# Side-chain swaps in a minibinder against Cas2

The target is the CRISPR-associated endoribonuclease Cas2 from Pseudomonadota: MKWIIAYDIADKKRLTRAHRYLRNIAIPLQNSTFLFSGSLKALETHFAVLTANLNAKEDDVRAYPLYGKLYNLGQRALPEGILLIDFPETHLARLPENP

The starting design is a 70-residue minibinder: GRRWYLDVFIRVRRIGDDRYYYFSARTEIPNPRPFEEAARPLDNGDLEFTNTTVRGDYIYPTTLRIRVED

Predicted complex (target, then binder):
Amino acid sequence: MKWIIAYDIADKKRLTRAHRYLRNIAIPLQNSTFLFSGSLKALETHFAVLTANLNAKEDDVRAYPLYGKLYNLGQRALPEGILLIDFPETHLARLPENP
Amino acid sequence: GRRWYLDVFIRVRRIGDDRYYYFSARTEIPNPRPFEEAARPLDNGDLEFTNTTVRGDYIYPTTLRIRVED
Repeated sequence: MKWIIAYDIADKKRLTRAHRYLRNIAIPLQNSTFLFSGSLKALETHFAVLTANLNAKEDDVRAYPLYGKLYNLGQRALPEGILLIDFPETHLARLPENP
Repeated sequence: GRRWYLDVFIRVRRIGDDRYYYFSARTEIPNPRPFEEAARPLDNGDLEFTNTTVRGDYIYPTTLRIRVED
């Protein structure tokens, strides 16, 4: 299962700590947005750790489920794990030209 | 009424390989926060953010796009 984890953390020290934690378990997409691969149970465990040091009044952390496919852009399939260490293998498909 | 969507487009390439693997998905979000602050407006009114992330031997050109529908 894939998830977008997004956050808005007011304090710079809390933000830096959250970012460091998330880099260990997910792929950064932008400063406050990560791509996580895992079960809902794994996500909930990470959220408990992540939120333990946050300020509920000032900080926001959320996750959105993604229902998508990974597409192969070549003639041969790549071995599982080489392409996306943190993703389970799905379908591979051609990359579209620039949007 | 209004509905907000987050579109995610991720290309994945291994360093030294010119092929991309593509992941795309859409999810409904309650509002554009926190995505709106980093995004730029497109001509059609969508908000878009692009970035390139490197992790291990992999490169991830990523596009996030926020869309509102009535």

The site lies mostly on the target's strands, with nonpolar Ile4, Ala6 and Leu29, aromatic Tyr64, and charged Asp8, Asp60 and Arg62, and extends along its loop from Leu66 to Gly74. All structures and binding effects here are computed, not measured, and may be mistaken.

Each step alters the parent sequence, the best design so far. Below, residues belong to the binder unless marked as the target's.

## N31H

Q: What does histidine do at loop position 31?

A: N31H ranks about the same, so the parent sequence stays. Histidine hydrogen-bonds to target Arg62, as asparagine does.

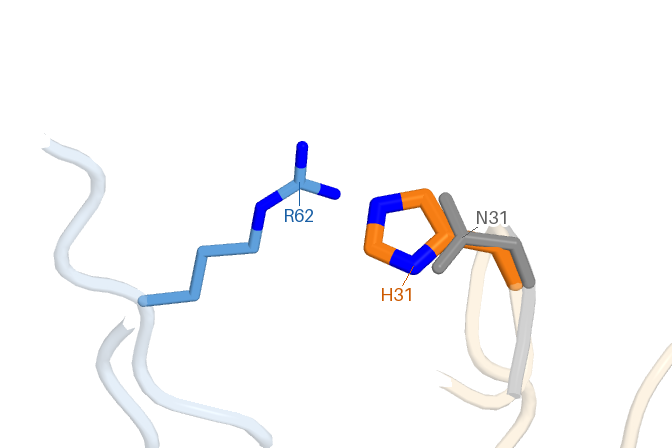
N31H beside target Arg62, with the old side chain gray, the new one orange and the target's residues blue. The close-ups each come from a single predicted structure, whose polar contacts are dashed; the discussion ignores those that don't recur across predictions.

## T27F/T53Y

Q: What if two strand threonines become aromatic?

A: T27F/T53Y ranks worse and yields no reliable pose. In the parent sequence, Thr27 and Thr53 hydrogen-bond to the backbone of target Pro65 and Pro28, respectively. Large rings may fit poorly so near that backbone, though either swap could be responsible.

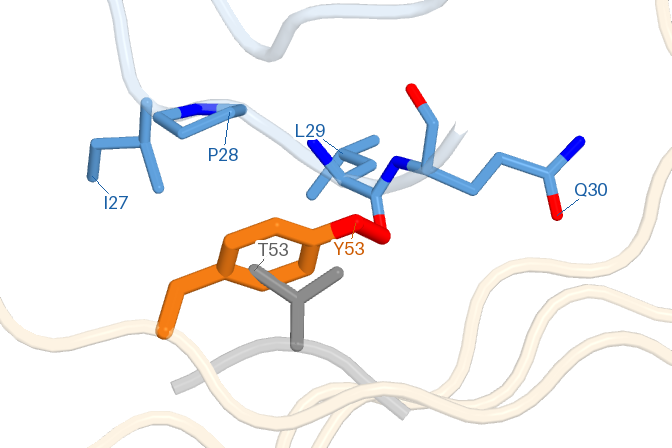
T53Y with target Ile27, Pro28, Leu29 and Gln30.

## F35Y

Q: Does adding a hydroxyl to loop residue Phe35 matter?

A: F35Y is predicted to weaken binding, and the binder's placement becomes uncertain. Phe35 rests against target Ile4, Ala6, Thr33 and Tyr64, a largely nonpolar patch that probably accommodates a hydroxyl poorly.

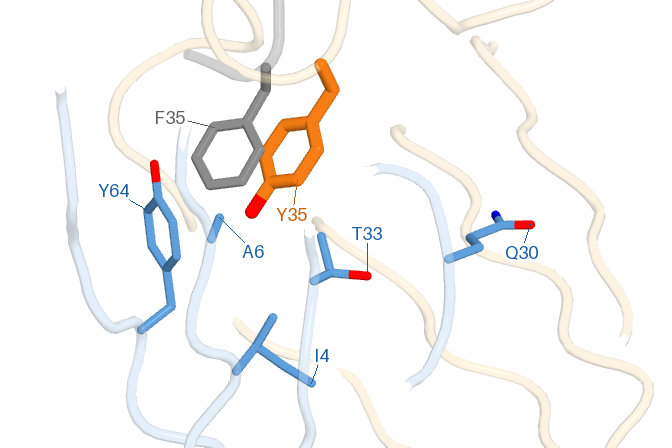
F35Y among target Ile4, Ala6, Thr33 and Tyr64.

## V12K/R33Q

Q: How about adding a charge on the first strand and removing one from a loop?

A: V12K/R33Q comes out behind in the prediction, without a dependable pose. Val12 originally touches target Leu83, and Arg33 forms a salt bridge with target Asp8. Either charging a nonpolar contact or removing the ion pair could be costly.

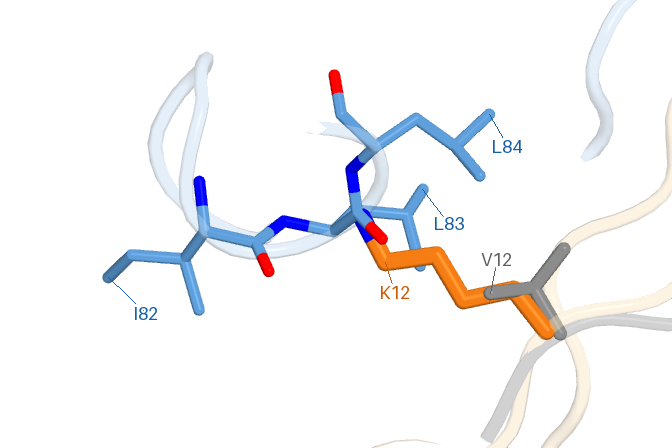
V12K, overlaid on the earlier pose, near target Ile82, Leu83 and Leu84.

## R19P/P34L

Q: What happens when one loop gains a proline and another loses one?

A: With R19P/P34L the modelled interface improves, and both swaps carry forward. Pro19 removes a positive charge near target Arg76. Leu34 reaches target Ala6, Asp8 and Arg62, whereas proline meets the target's Ala6 and Tyr7. Arg33 also gains a salt bridge to target Asp60, and Arg26 a backbone hydrogen bond to target Tyr67. Less repulsion and fuller packing may both contribute.

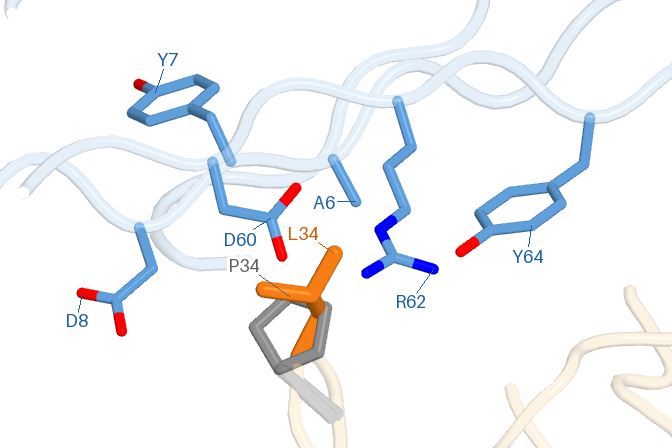
P34L with target Ala6, Tyr7, Asp8 and Arg62.

## F23Y

Q: How does a hydroxyl on Phe23, in the second strand, fare?

A: F23Y ranks better and joins the parent sequence. The ring still meets target Lys2, Gly68 and Phe87 and adds target Lys69 and Leu70. This loop, with its lysine and polar backbone, plausibly suits a ring with a polar tip.

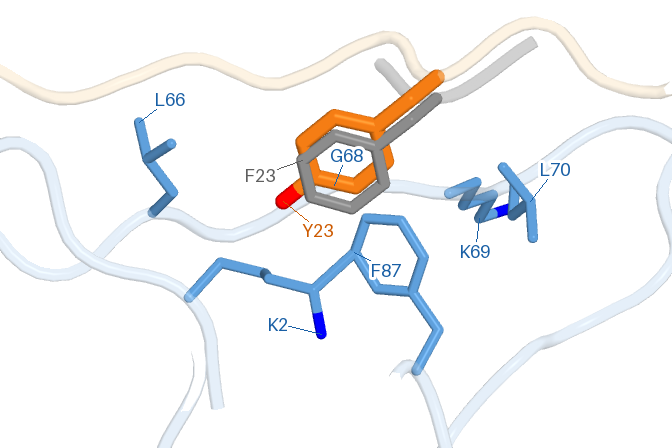
F23Y against target Lys2, Gly68, Lys69, Leu70 and Phe87.

## F35H

Q: What follows from replacing Phe35 with histidine?

A: F35H ranks far worse. Packing against target Ile4, Ala6 and Tyr64 disappears, and the residue's backbone instead hydrogen-bonds to target Gln30. Together with F35Y, this suggests the patch prefers a wholly nonpolar ring.

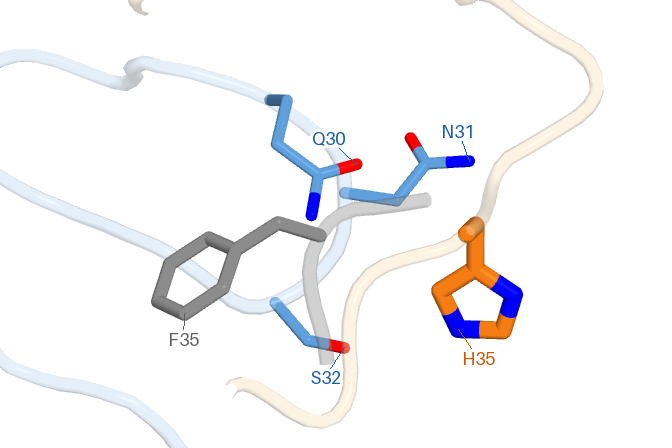
F35H near target Gln30, Asn31 and Ser32, with the old binder overlaid on the new pose.

## L34P/T53V

Q: What if proline returns to position 34 while Thr53 becomes valine?

A: The modelled interface deteriorates sharply with L34P/T53V. Of leucine's partners, Pro34 retains only target Ala6, and neighbouring Arg33 loses its salt bridges. Valine lacks the hydroxyl that bonds to the backbone of target Pro28 and instead touches target Leu84. Either site could account for the decline.

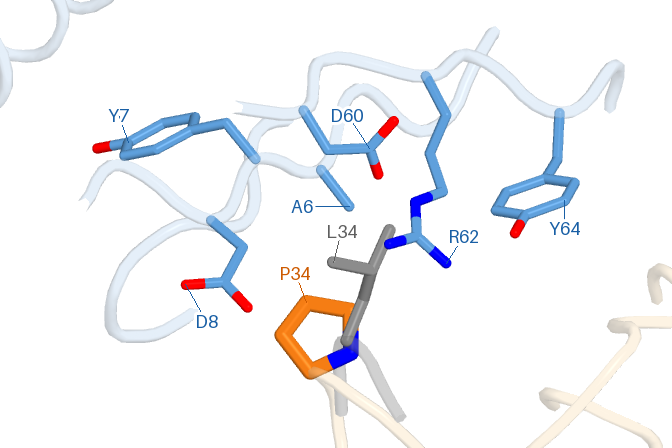
L34P with target Ala6, Tyr7, Asp8, Asp60 and Arg62.

## Y23F/S24G

Q: What comes of removing neighbouring hydroxyls from the second strand?

A: Y23F/S24G is inferior by the score. Phe23 trades target Lys69 and Leu70 for target Leu66 and Leu84, while Gly24 keeps the backbone hydrogen bond to target Lys69. Undoing F23Y probably matters, though glycine's flexibility may too.

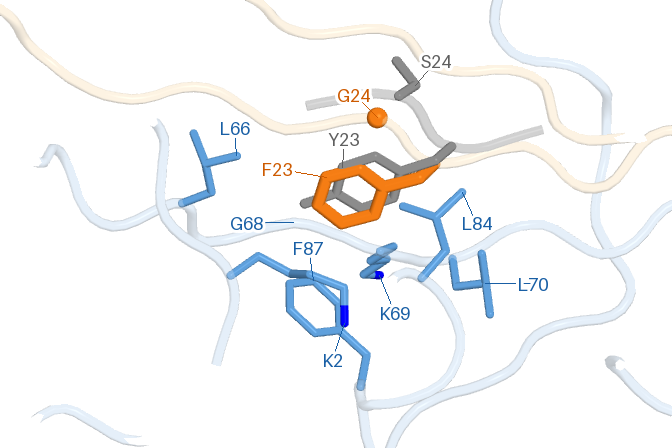
Y23F/S24G beside target Lys2, Leu66, Lys69, Leu70 and Leu84.

## A25I/L34I

Q: How does isoleucine do at positions 25 and 34?

A: A25I/L34I falls far behind in the prediction, and the binder cannot be placed reliably. Strand residue Ala25 lies against target Leu66, where room may be limited. Isoleucine also branches nearer the backbone than Leu34 does, possibly spoiling the fit around target Ala6.

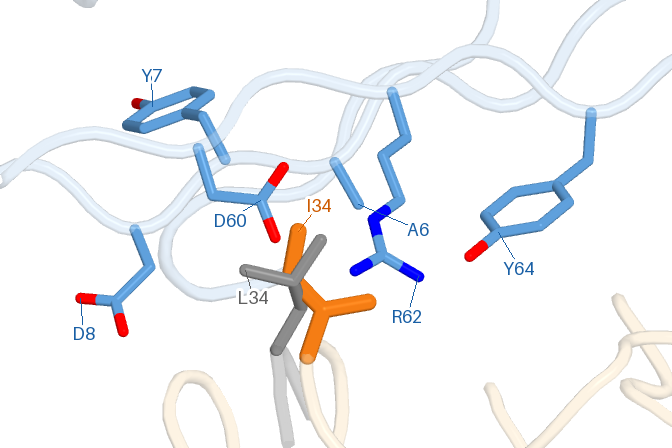
L34I with target Ala6, Tyr7, Asp8 and Arg62.

## F49S

Q: What if Phe49, on the fourth strand, shrinks to serine?

A: F49S is predicted to strengthen binding and is kept. Phenylalanine leans on target Gln30, which serine only grazes, while Thr62 gains hydrogen bonds to that glutamine and to the backbone of target Leu29. Removing the ring may let polar groups approach this edge.

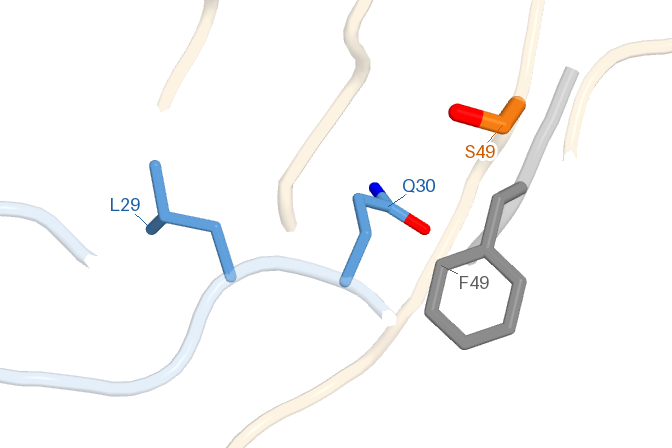
F49S beside target Leu29 and Gln30.

## N31H/T62S

Q: What does histidine at 31 do alongside serine at 62?

A: N31H/T62S leaves the ranking essentially level and is not adopted. Asn31 has no consistent partner here, and His31 merely brushes target Arg62. On the fifth strand, Ser62 loses the bond to target Gln30 but preserves the packing and hydrogen bond with target Leu29, which may suffice.

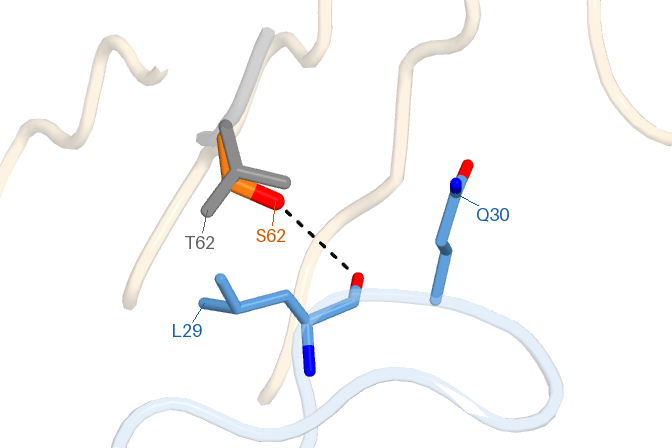
T62S beside target Leu29 and Gln30.

## N51D/R55F

Q: What happens when the fourth strand takes an aspartate and a phenylalanine?

A: N51D/R55F roughly ties with the parent sequence, which stays. Asp51 touches target Gln30 but loses asparagine's hydrogen bond to the backbone of target Leu29. Phe55 lies against target Arg23, Ile27 and Pro28, shedding both arginine's hydrogen bonds and its like charge near target Arg23. Gains and losses may cancel.

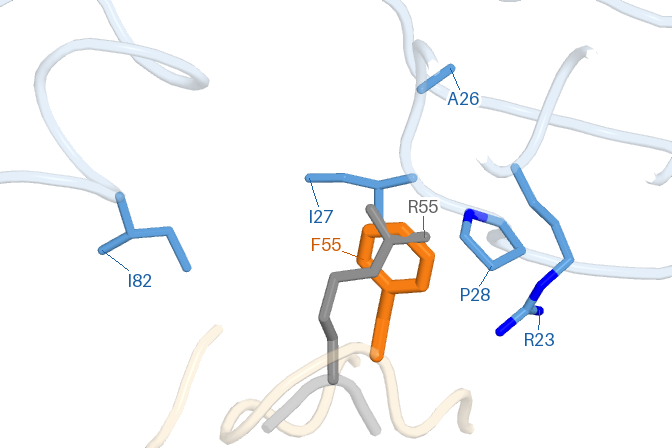
R55F with target Arg23, Ala26, Ile27 and Pro28.

## P30T

Q: How does threonine compare with proline at loop position 30?

A: P30T makes no clear difference to the ranking and is left out. Packing against target Tyr64 gives way to hydrogen bonds with target Arg62 and Tyr64. Meanwhile Arg33 loses its salt bridges and Arg26 its backbone bond, perhaps offsetting the gain.

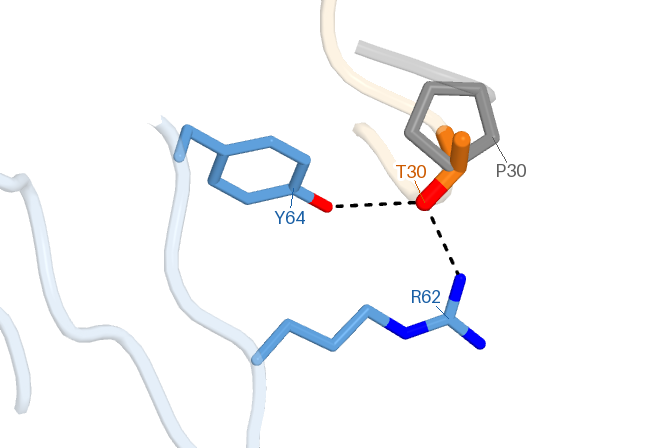
P30T beside target Arg62 and Tyr64.

## S24P/R55F

Q: What if Phe55 comes with proline at position 24?

A: S24P/R55F comes out ahead in the prediction and becomes the parent sequence. Pro24 exchanges a backbone hydrogen bond with target Lys69 for packing against target Tyr71. Phe55 settles on target Pro28 and removes the charge near target Arg23. These changes may outweigh the lost hydrogen bonds, including those of Thr62, but neither swap is tested alone.

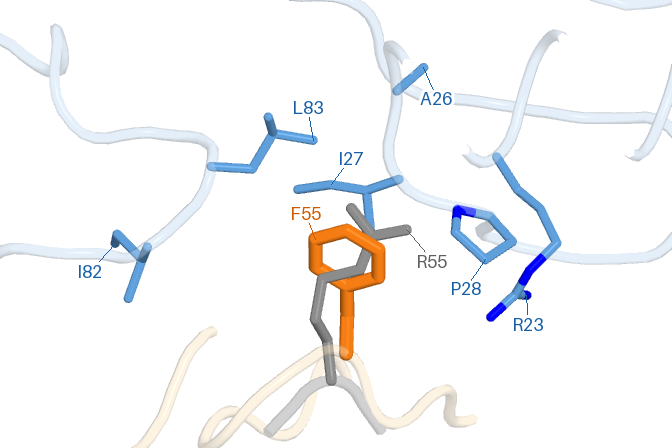
R55F near target Arg23, Ala26, Ile27 and Pro28.

## T27E

Q: What does glutamate do in place of Thr27?

A: T27E is far inferior by the score. Glutamate bonds to the target backbone at Tyr67 rather than Pro65 and loses contact with target Tyr64. Pro30 also leaves that tyrosine, and Arg26 loses its backbone pairing. The longer, charged side chain seems to disturb the strand's close fit.

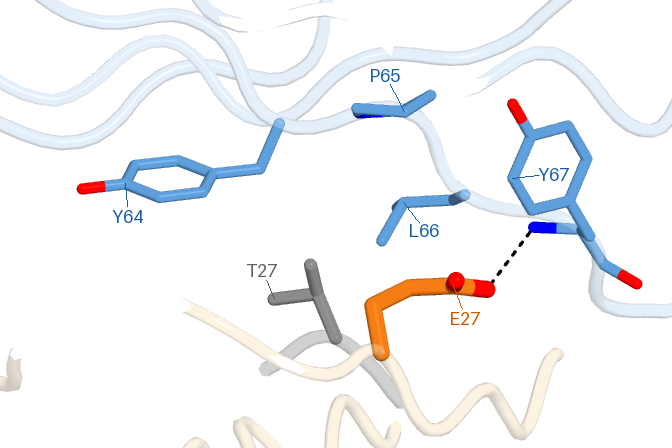
T27E along target Tyr64, Pro65, Leu66 and Tyr67.

## T53Y/L64Q

Q: How do tyrosine at 53 and glutamine at 64 fare together?

A: T53Y/L64Q ranks far worse, with no trustworthy pose to inspect. In the parent sequence, Thr53 bonds to the backbone of target Pro28, and Leu64, on the fifth strand, touches target Gln30. Every variant replacing Thr53 falls behind, suggesting its short hydroxyl-bearing side chain matters, though each carries another swap.

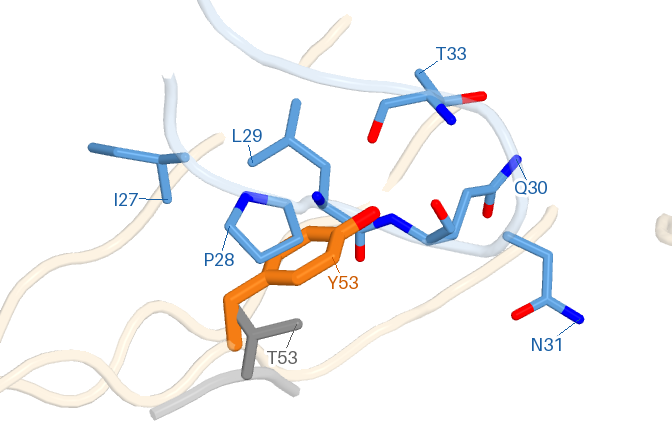
T53Y, overlaid on the earlier pose, near target Pro28, Leu29 and Gln30.

## The resulting design

The best design carries R19P/F23Y/S24P/P34L/F49S/R55F, ranks far better than the start and has a confidently predicted interface.

Its sequence is: GRRWYLDVFIRVRRIGDDPYYYYPARTEIPNPRLFEEAARPLDNGDLESTNTTVFGDYIYPTTLRIRVED

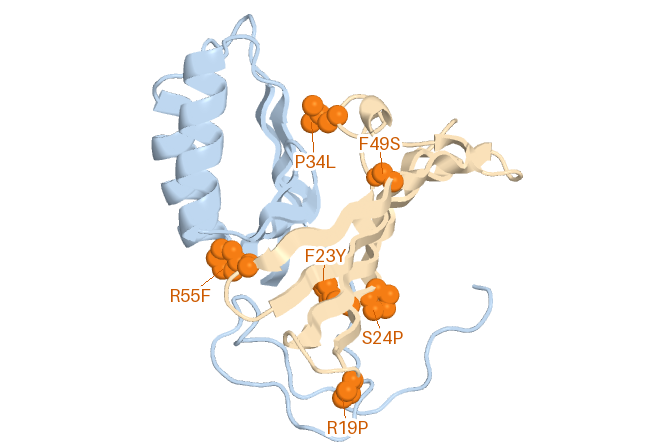
The final complex, with the target pale blue, the binder pale orange and side chains that differ from the start as orange spheres.

## What this target wants

The predictions favor nonpolar Leu34 and Phe35 over the patch around target Ala6, with Arg33 nearby to meet target Asp8 and Asp60. Along the target's stretch from Tyr64 to Leu73, they favor backbone pairing, tyrosine at binder position 23 and compact threonine at 27. Near target Pro28 to Gln30, they prefer small polar side chains: Ser49 and probably Thr53. Pro19, Pro24 and Phe55, like Leu34, are supported only by paired swaps.

The predictions argue against polar rings at 35 and glutamate at 27. More tentatively, they disfavor added bulk at 25, 27 or 53 and positive charges beside target Arg23 or Arg76.